Variants of an antibody Fv against ribosomal protein bS18

The target is bacterial small ribosomal subunit protein bS18: MAKTGYRRFRPRVKVCYFCKEKIEEIDYKDVETLKKFLTPRGKILPRRNTGVCAKHQRQLARAIKRAREMALLPYIVY

The starting Fv, with VH and VL each numbered sequentially, is: VH: EVQLVESGGGLVQPGGSLRLSCAASGFTLNTFTTNWVRQAPGKGLEWVGQIIIWGDFSTTHYAESVKGRFTISRDDSKNSLYLQMNSLKTEDTAVYYCARPEGSKGILREYWGQGTTVTVSS VL: DIVMTQTPLSLSVTPGQPASISCKSSQSLQDSDGSLFLNWVLQKPGQSPQRLIYEASKRDSGVPDRFSGSGSGTDFTLKISRVEAEDVGVYYCMQVGGGWTFGQGTKLEIK

This is the structural model for those sequences.
């Protein structure tokens, strides 16, 4: 059991954004959401940095791949 | 709301140069992709190239028919893209469109400008 | 480089009758995850092109349900169940996986 203060004092605990938002399937068309999981050079952020669960990480990678193929997001920019 | 407007078309001689503009309004994102597409008189659509903008970076790709002669660039201060066309040939005569796919809030949209006409003739 | 071939190149249809347009690509437009990189675009007389169908079968916003797309791999079809006067124009299939490639276009006219 944790008060709000205890939770704020555990900064490295990440909750999967998509689980928290009750998103069952990640939509490649929601580019604003996908951008949150890309580096400034367009690379997909690792799970360690984002806390995205394994299931959603696979969906996220697939959605970003699709968005890149549809030219909604860039491939990695050097 | 969202609008793309091409400009800069005109008459130019073979071997000449011309710069087209694609001005955008109603966009609020730092990231966007724009395609240039042309249509010769009485003919079908032909892709020319694209620019994908990501913050301070961009990438460009071109059709083989224009590679080395055409260059797409950006001017963020004017919210505009340019198509610089060099070493023009009569077969470059066409209406030039800019088109922008956009994904937002689960909806996939596609915007086209109204086109600008380039005529390459002696 | 991908070649897109449309048939027929011209179509004259009595109002209220169906129309069907075929598009074949020289390479599969289906990735390993089953995603389809095939769109259909309509250019009405005197207008800029407008997308009708994306992902081979998904209608764009505002596109009437009399338009339907189907297919996979290299073979795709656009059908109009009941052609109306406003459907006149040139229909293009296009691949969108990377740069774009258009078919030659199919001109639809009313008899």
């Amino acid at each position: 059991m944790a008060k709000t203060g205890y939770r704020r004092f555990r900064p490295r605990v990440k909750v999967c954004y998509f689980c928290k938002e009750k998103i069952e399937e990640i939509d490649y068309k929601d580019v604003e959401t996908l951008k949150k999981f890309l580096t400034p050079r367009g690379k997909i952020l690792p799970r360690r940095n984002t806390g995205v669960c394994a299931k959603h990480q696979r969906q996220l990678a697939r959605a970003i791949k699709r968005a890149r193929e549809m030219a909604l997001l860039p491939y990695i920019v050097y | 709301e969202v609008q793309l407007v091409e400009s800069g078309g005109g008459l130019v001689q073979p071997g000449g140069s011309l710069r087209l503009s694609c001005a955008a309004s109603g966009f609020t994102l730092n990231t966007f992709t724009t395609n240039w597409v042309r249509q010769a008189p009485g003919k079908g659509l032909e892709w020319v190239g694209q620019i994908i903008i990501w913050g301070d970076f961009s990438t460009t790709h071109y059709a083989e028919s224009v590679k080395g002669r055409f260059t797409i660039s950006r001017d963020d201060s004017k919210n505009s893209l340019y198509l610089q066309m060099n070493s023009l040939k009569t077969e470059d005569t066409a209406v030039y469109y800019c088109a922008r796919p956009e994904g937002s809030k689960g909806i996939l949209r596609e915007y086209w400008g109204q086109g600008t006409t380039v005529t390459v003739s002696s | 480089d991908i070649v897109m071939t449309q048939t027929p190149l011209s179509l004259s249809v009595t109002p209220g009758q169906p129309a069907s347009i075929s598009c074949k690509s020289s390479q599969s437009l289906q990735d390993s995850d089953g995603s389809l990189f095939l769109n259909w675009v309509l250019q009405k007389p005197g207008q800029s092109p407008q997308r009708l169908i994306y992902e081979a079968s998904k209608r764009d916003s505002g596109v009437p349900d009399r338009f339907s797309g189907s297919g996979s791999g290299t073979d795709f079809t656009l059908k109009i169940s009941r052609v109306e006067a406003e459907d006149v124009g040139v229909y293009y299939c296009m691949q969108v996986g990377g740069g774009w490639t258009f078919g030659q276009g199919t001109k639809l006219e009313i008899k």

Nothing here has been measured in an assay, and every structure and effect on binding is a model's prediction.

The predicted effect of the first mutant, VL E55->Y, is that binding gets weaker. In the starting design, which serves as the baseline, this CDR-L2 glutamate lies against target Y28 and hydrogen bonds to it. The mutant cannot be placed reliably on the target, so it is only an inference that the bulky, uncharged ring fits poorly here.

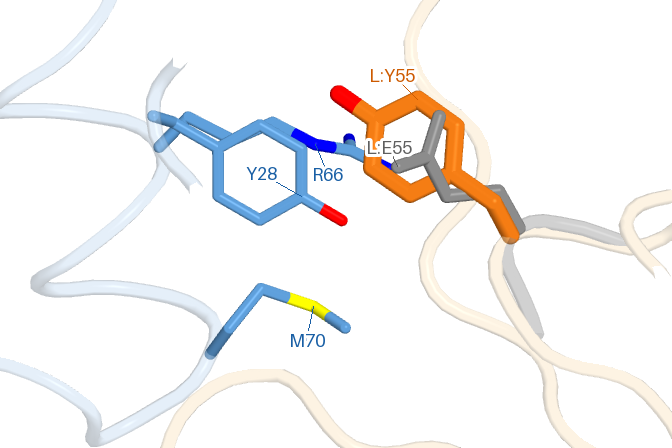
VL E55->Y is overlaid on the baseline pose near target Y28, R66 and M70, with the old side chain gray, the new one orange and target residues blue. Dashes in these pictures mark polar contacts in a single prediction; only those that persist from model to model count as bonds in the text.

Incorporating VH K105->H is expected to reduce affinity. The lysine, in CDR-H3, only grazes target K29 and D30, yet the histidine mutant has no well-defined binding mode. Such faint contacts do not explain the loss, and lysine stays.

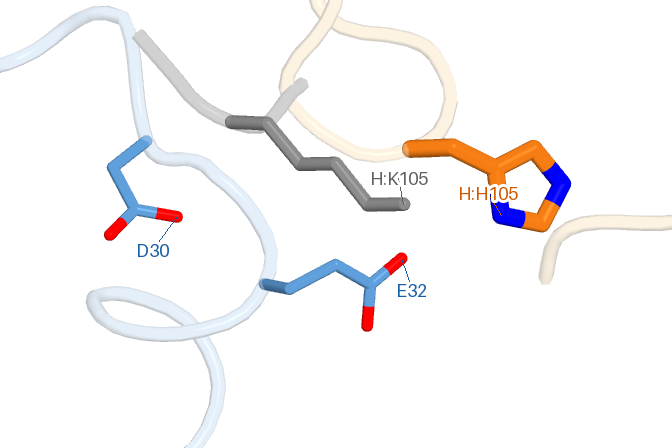
VH K105->H is overlaid on the baseline pose near target D30 and E32.

Here is what VH L29->Y + VL E55->L does in the model: it lowers affinity sharply. In the baseline, VH L29 of CDR-H1 rests on target E32, while VL E55 bonds to target Y28. A leucine side chain cannot make that hydrogen bond, which may contribute, but with paired swaps and no trustworthy structure the loss cannot be assigned to either.

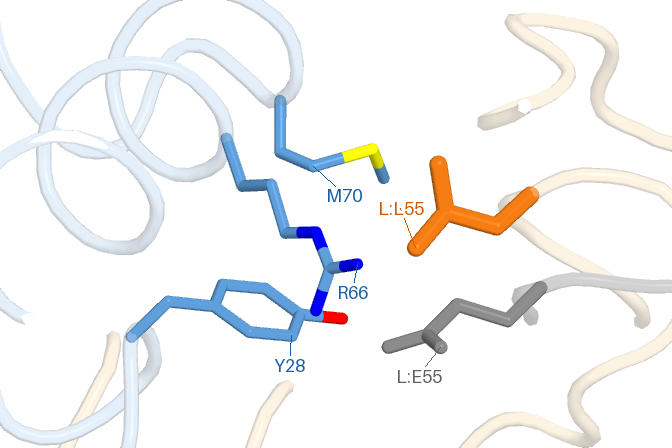
VL E55->L is shown with target Y28, R66 and M70.

The computed effect of VL S32->Q is that binding gets neither stronger nor weaker. Both side chains merely brush target K65 from CDR-L1. The neighbouring VL D31 loses its salt bridge to that lysine at no evident cost, which suggests that the pairing matters little. The baseline is unchanged.

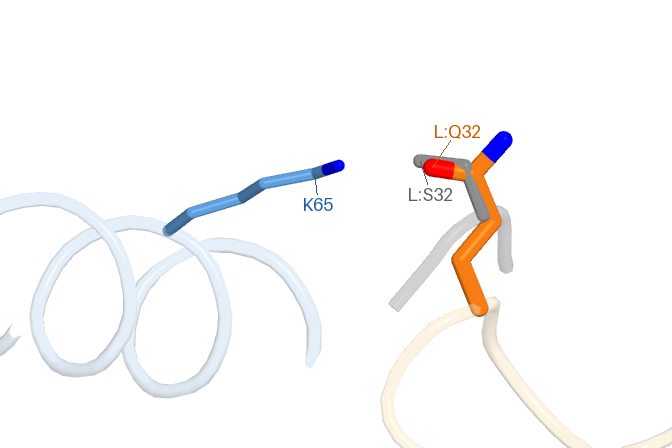
VL S32->Q is shown beside target K65.

Incorporating VL S35->F is predicted to boost affinity. The CDR-L1 serine touches and hydrogen bonds to target R66. Phenylalanine gives up the bond but keeps the contact, and also reaches target Y28 and M70, while VH K105 gains a backbone hydrogen bond to target D30. An aromatic ring, a methionine and the aliphatic stem of an arginine plausibly form a patch better suited to a nonpolar ring than to a small hydroxyl. This mutant becomes the baseline.

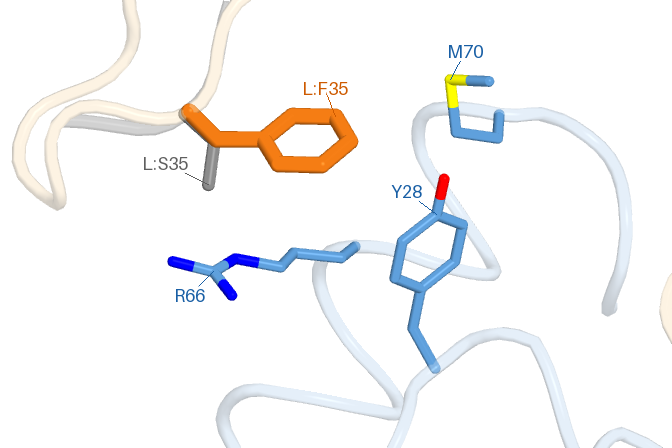
VL S35->F is shown with target Y28, R66 and M70.

What VH F57->L + VH K105->R does to this binder is leave its predicted affinity about the same. In CDR-H2, leucine retains the phenylalanine's contact with target V77 and adds target R41. At VH 105, arginine preserves both the positive charge and the backbone bond to target D30. Both swaps appear conservative, and neither is carried forward.

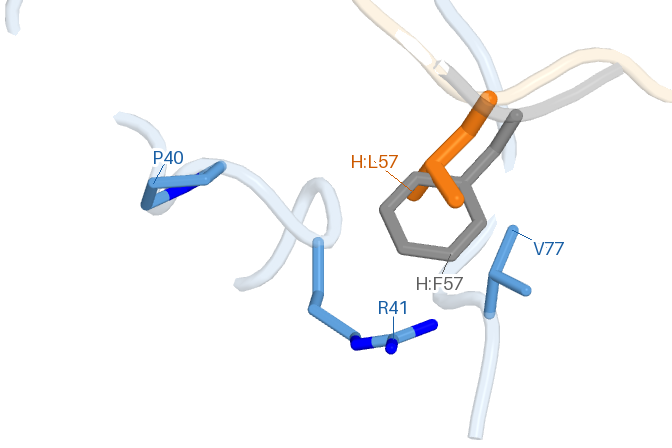
VH F57->L is shown with target P40, R41 and V77.

The expected effect of VH T33->N + VH L108->D is weaker binding. Asparagine in CDR-H1 reproduces the threonine's packing on target A71 and its hydrogen bond to that residue's backbone. Aspartate in CDR-H3, however, loses the leucine's hold on target K29 and L72, although VL Y54 now meets that lysine. Lost nonpolar packing is a reasonable explanation, but the swaps are not separated, and both are dropped.

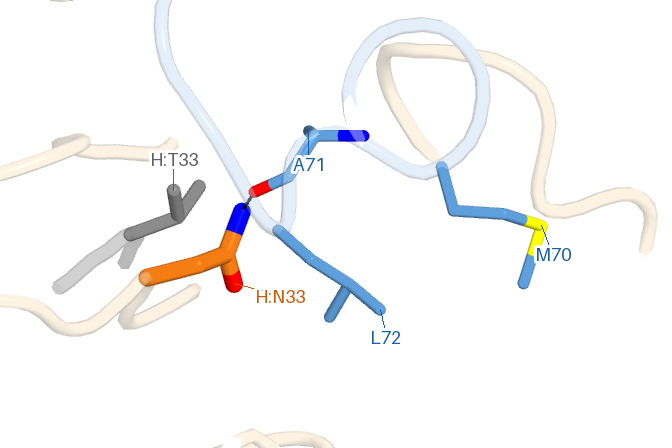
VH T33->N is shown with target M70, A71 and L72.

Incorporating VL F35->Y reduces the modelled affinity. Tyrosine still lies against target Y28 and R66 but no longer against M70. Since the residues differ only by a hydroxyl, that polar group probably shifts the ring away from the methionine. Phenylalanine is retained.

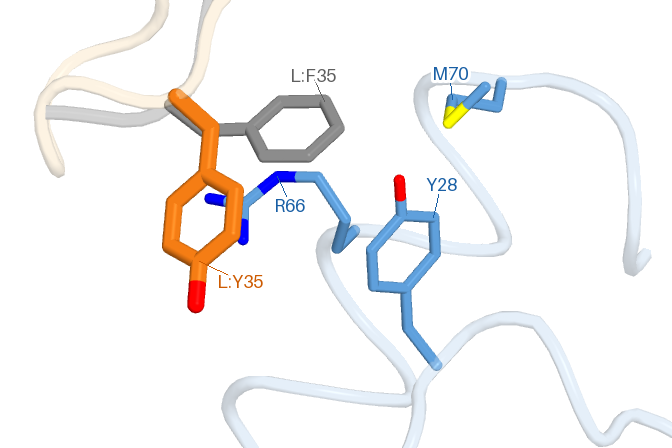
VL F35->Y is shown with target Y28, R66 and M70.

As for VL F35->R, it greatly lowers predicted affinity. The phenylalanine spans target Y28, R66 and M70, whereas the arginine mutant yields no dependable complex. A positive charge would presumably be unwelcome on a largely nonpolar patch that already includes an arginine.

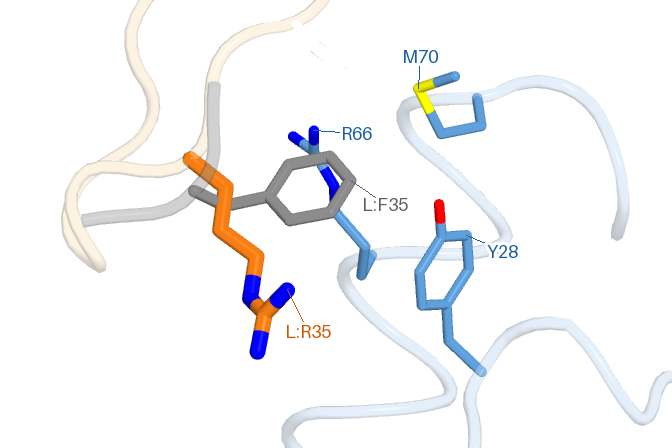
VL F35->R is shown with target Y28, R66 and M70.

The computed effect of VH G106->H + VL F35->S is that binding weakens. The CDR-H3 glycine bonds through its backbone to target D30, while histidine makes no lasting contact. Serine at VL 35 regains its hydrogen bond to target R66 but relinquishes Y28 and M70. The earlier comparison of serine with phenylalanine suggests that the reversion carries part of the loss, leaving the histidine's share unknown. The baseline stands.

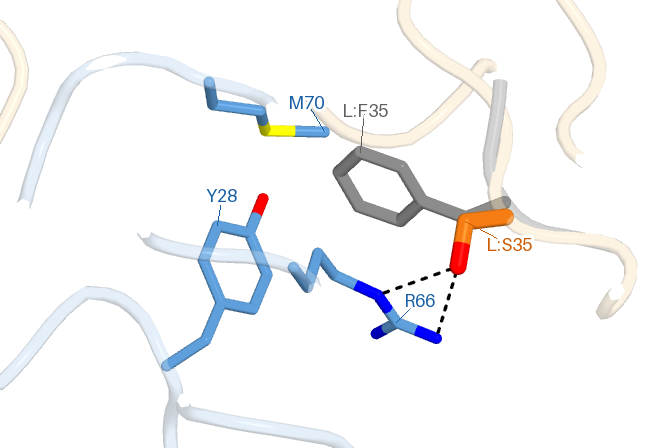
VL F35->S is shown with target Y28, R66 and M70.

Incorporating VH L29->Y + VH W54->F is expected to boost affinity. VH L29 has no stable contact in the current baseline, and tyrosine reaches target E32. In CDR-H2, phenylalanine keeps the tryptophan's packing against target K35, L38, P40, G42, L73 and P74, though it cannot hydrogen bond to the P40 backbone. VH N30 and T31 gain hydrogen bonds to target K35, and VH K105 trades its backbone bond to target D30 for packing. The pair may let CDR-H1 settle closer to the target helix, but neither swap can be credited alone. Both enter the baseline.

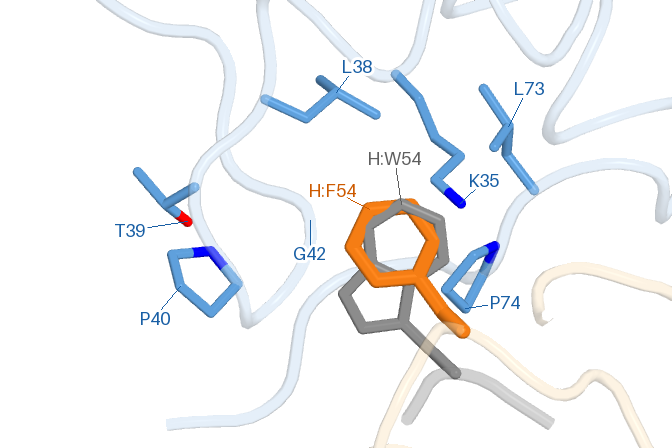
VH W54->F is shown with target K35, L38, T39, P40, G42, L73 and P74.

Here is what VH F57->Y does in the model: it keeps affinity essentially unchanged. Either ring contacts target R41, P74 and V77, and the hydroxyl adds a hydrogen bond to the V77 backbone. That bond may only repay the cost of removing the hydroxyl from water. The swap is not kept.

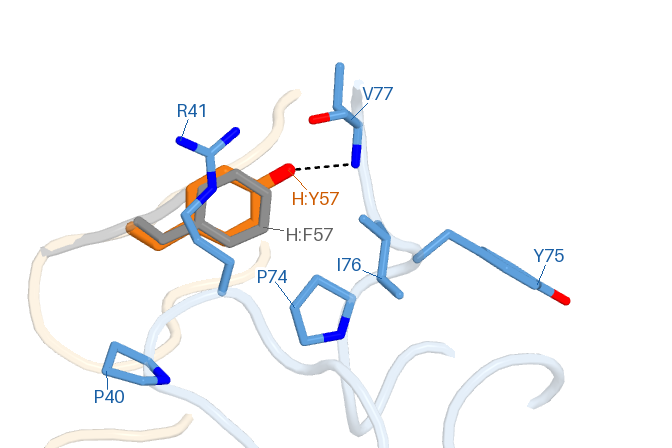
VH F57->Y is shown with target residues including R41, P74 and V77.

The predicted effect of VL F35->Y, now on the updated baseline, is that binding gets weaker. Tyrosine holds only target R66, losing both Y28 and M70. Target K65 gains a hydrogen bond from VL S32 and a salt bridge with VL D33, but these apparently do not make up for the lost packing.

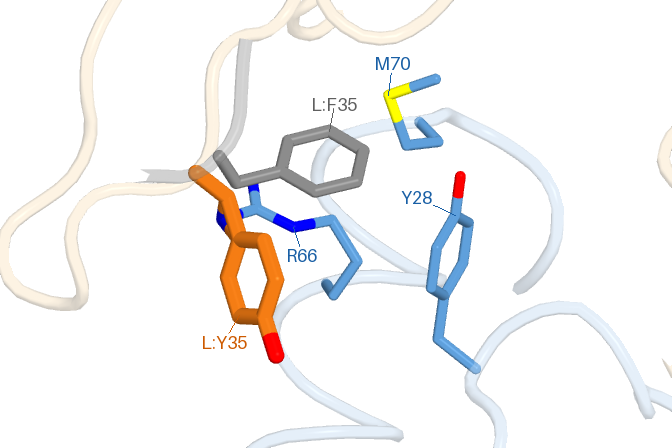
VL F35->Y is shown with target Y28, R66 and M70.

Incorporating VL F35->D is computed to reduce affinity. Aspartate stays against target R66, but abandons Y28 and M70 and brings a negative charge close to target E69. VL D31 and D33, which in this baseline form salt bridges with target R66, lose them and instead touch target E69 and R62 respectively, while VL S32 bonds to target K65. Another carboxylate seems to unsettle this already acidic loop, and phenylalanine remains.

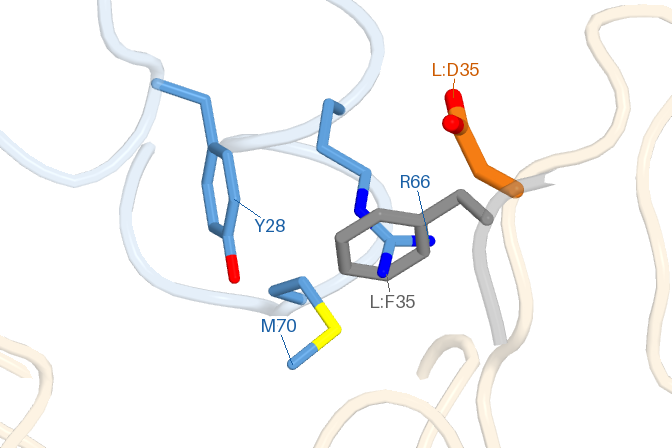
VL F35->D is shown with target Y28, R66 and M70.

What VL G98->P does is leave the modelled affinity about level. The CDR-L3 glycine forms a main-chain hydrogen bond with target E69, whereas proline, which has no amide hydrogen, only skims target R68, E69 and Y75. New packing between VL F37 and target R66 may offset the missing bond. The baseline keeps glycine.

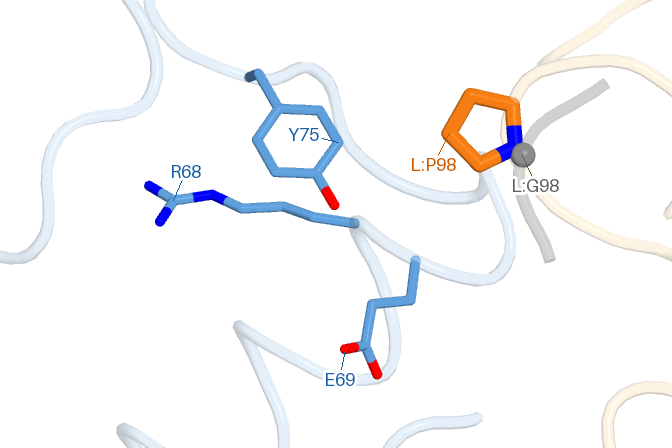
VL G98->P is shown with target R68, E69 and Y75.

The expected effect of VH K105->R + VL L38->I is that binding is neither stronger nor weaker. Arginine replaces the lysine's packing on target D30 with a backbone hydrogen bond, while VH G106 loses its own to target D27, perhaps an even exchange. Neither residue at VL 38, in CDR-L1, engages the target consistently. The pair is set aside.

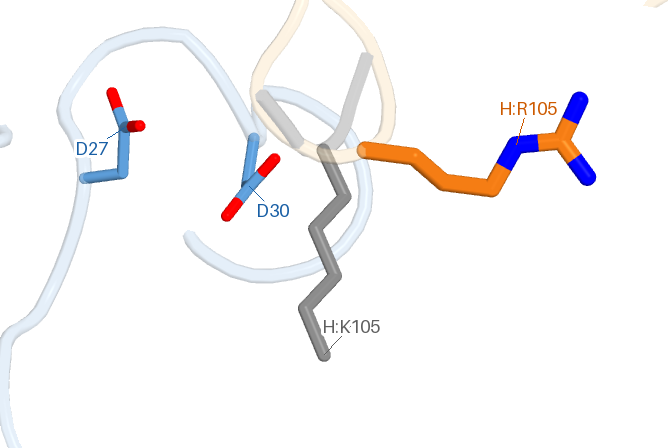
VH K105->R is shown with target D27 and D30.

Incorporating VH P101->L is predicted to boost affinity. Both residues rest on target L72, and the changes lie further along CDR-H3. VH G103 gains main-chain hydrogen bonds with target V31 and E32, and VH S104 comes against E32 as well. In return, VH K105 loses its packing on target D30 and VH G106 its bond to target D27. Removing the proline's constraint may free the loop to align with the target backbone. The swap is kept.

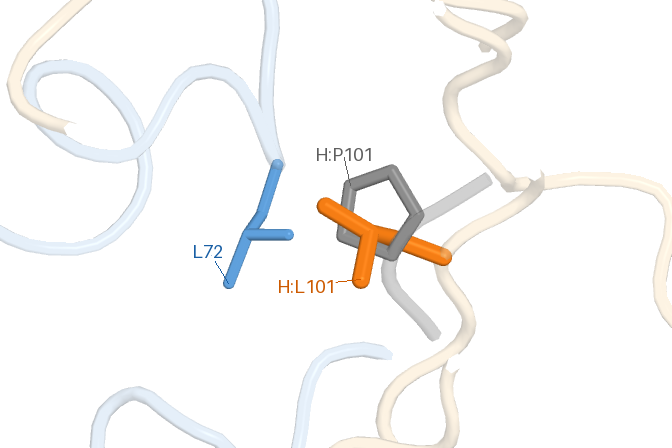
VH P101->L is shown beside target L72.

The highest-ranked design carries VH L29->Y + VH W54->F + VH P101->L + VL S35->F. It is predicted to bind far better than the starting Fv, and its interface is modelled with confidence.

Its sequence is: VH: EVQLVESGGGLVQPGGSLRLSCAASGFTYNTFTTNWVRQAPGKGLEWVGQIIIFGDFSTTHYAESVKGRFTISRDDSKNSLYLQMNSLKTEDTAVYYCARLEGSKGILREYWGQGTTVTVSS VL: DIVMTQTPLSLSVTPGQPASISCKSSQSLQDSDGFLFLNWVLQKPGQSPQRLIYEASKRDSGVPDRFSGSGSGTDFTLKISRVEAEDVGVYYCMQVGGGWTFGQGTKLEIK

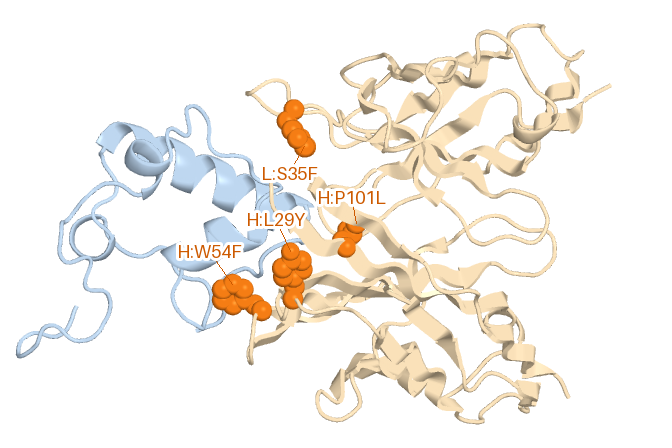
The final complex is shown with the target pale blue, the binder pale orange and the side chains that differ from the start as orange spheres.

Against bS18, the predictions favor nonpolar packing in both chains, bordered by hydrogen bonds. The clearest preference is for phenylalanine at VL 35, covering target Y28, R66 and M70, where serine, tyrosine, aspartate and especially arginine fare worse. VL F37 and V96 also cover target M70, and VL D31 and D33 pair with target R66. Glutamate is best left at VL 55, where it bonds to target Y28.

In VH, the favored arrangement places phenylalanine at 54 against target L38, P40, L73 and P74, together with tyrosine at 29 on target E32. Small polar residues at VH 30, 31 and 33 bond to target K35 and the A71 backbone, while VH I52 and a ring or leucine at VH 57 cover the target's C-terminal loop. In CDR-H3, the predictions favor leucines at 101 and 108 against target L72, and a backbone able to pair with target K29, V31 and E32. They disfavor histidine at VH 105 and, less certainly because the swaps come in pairs, histidine at VH 106 and aspartate at VH 108. Above all, they argue against trading nonpolar contact for an added hydroxyl or charge.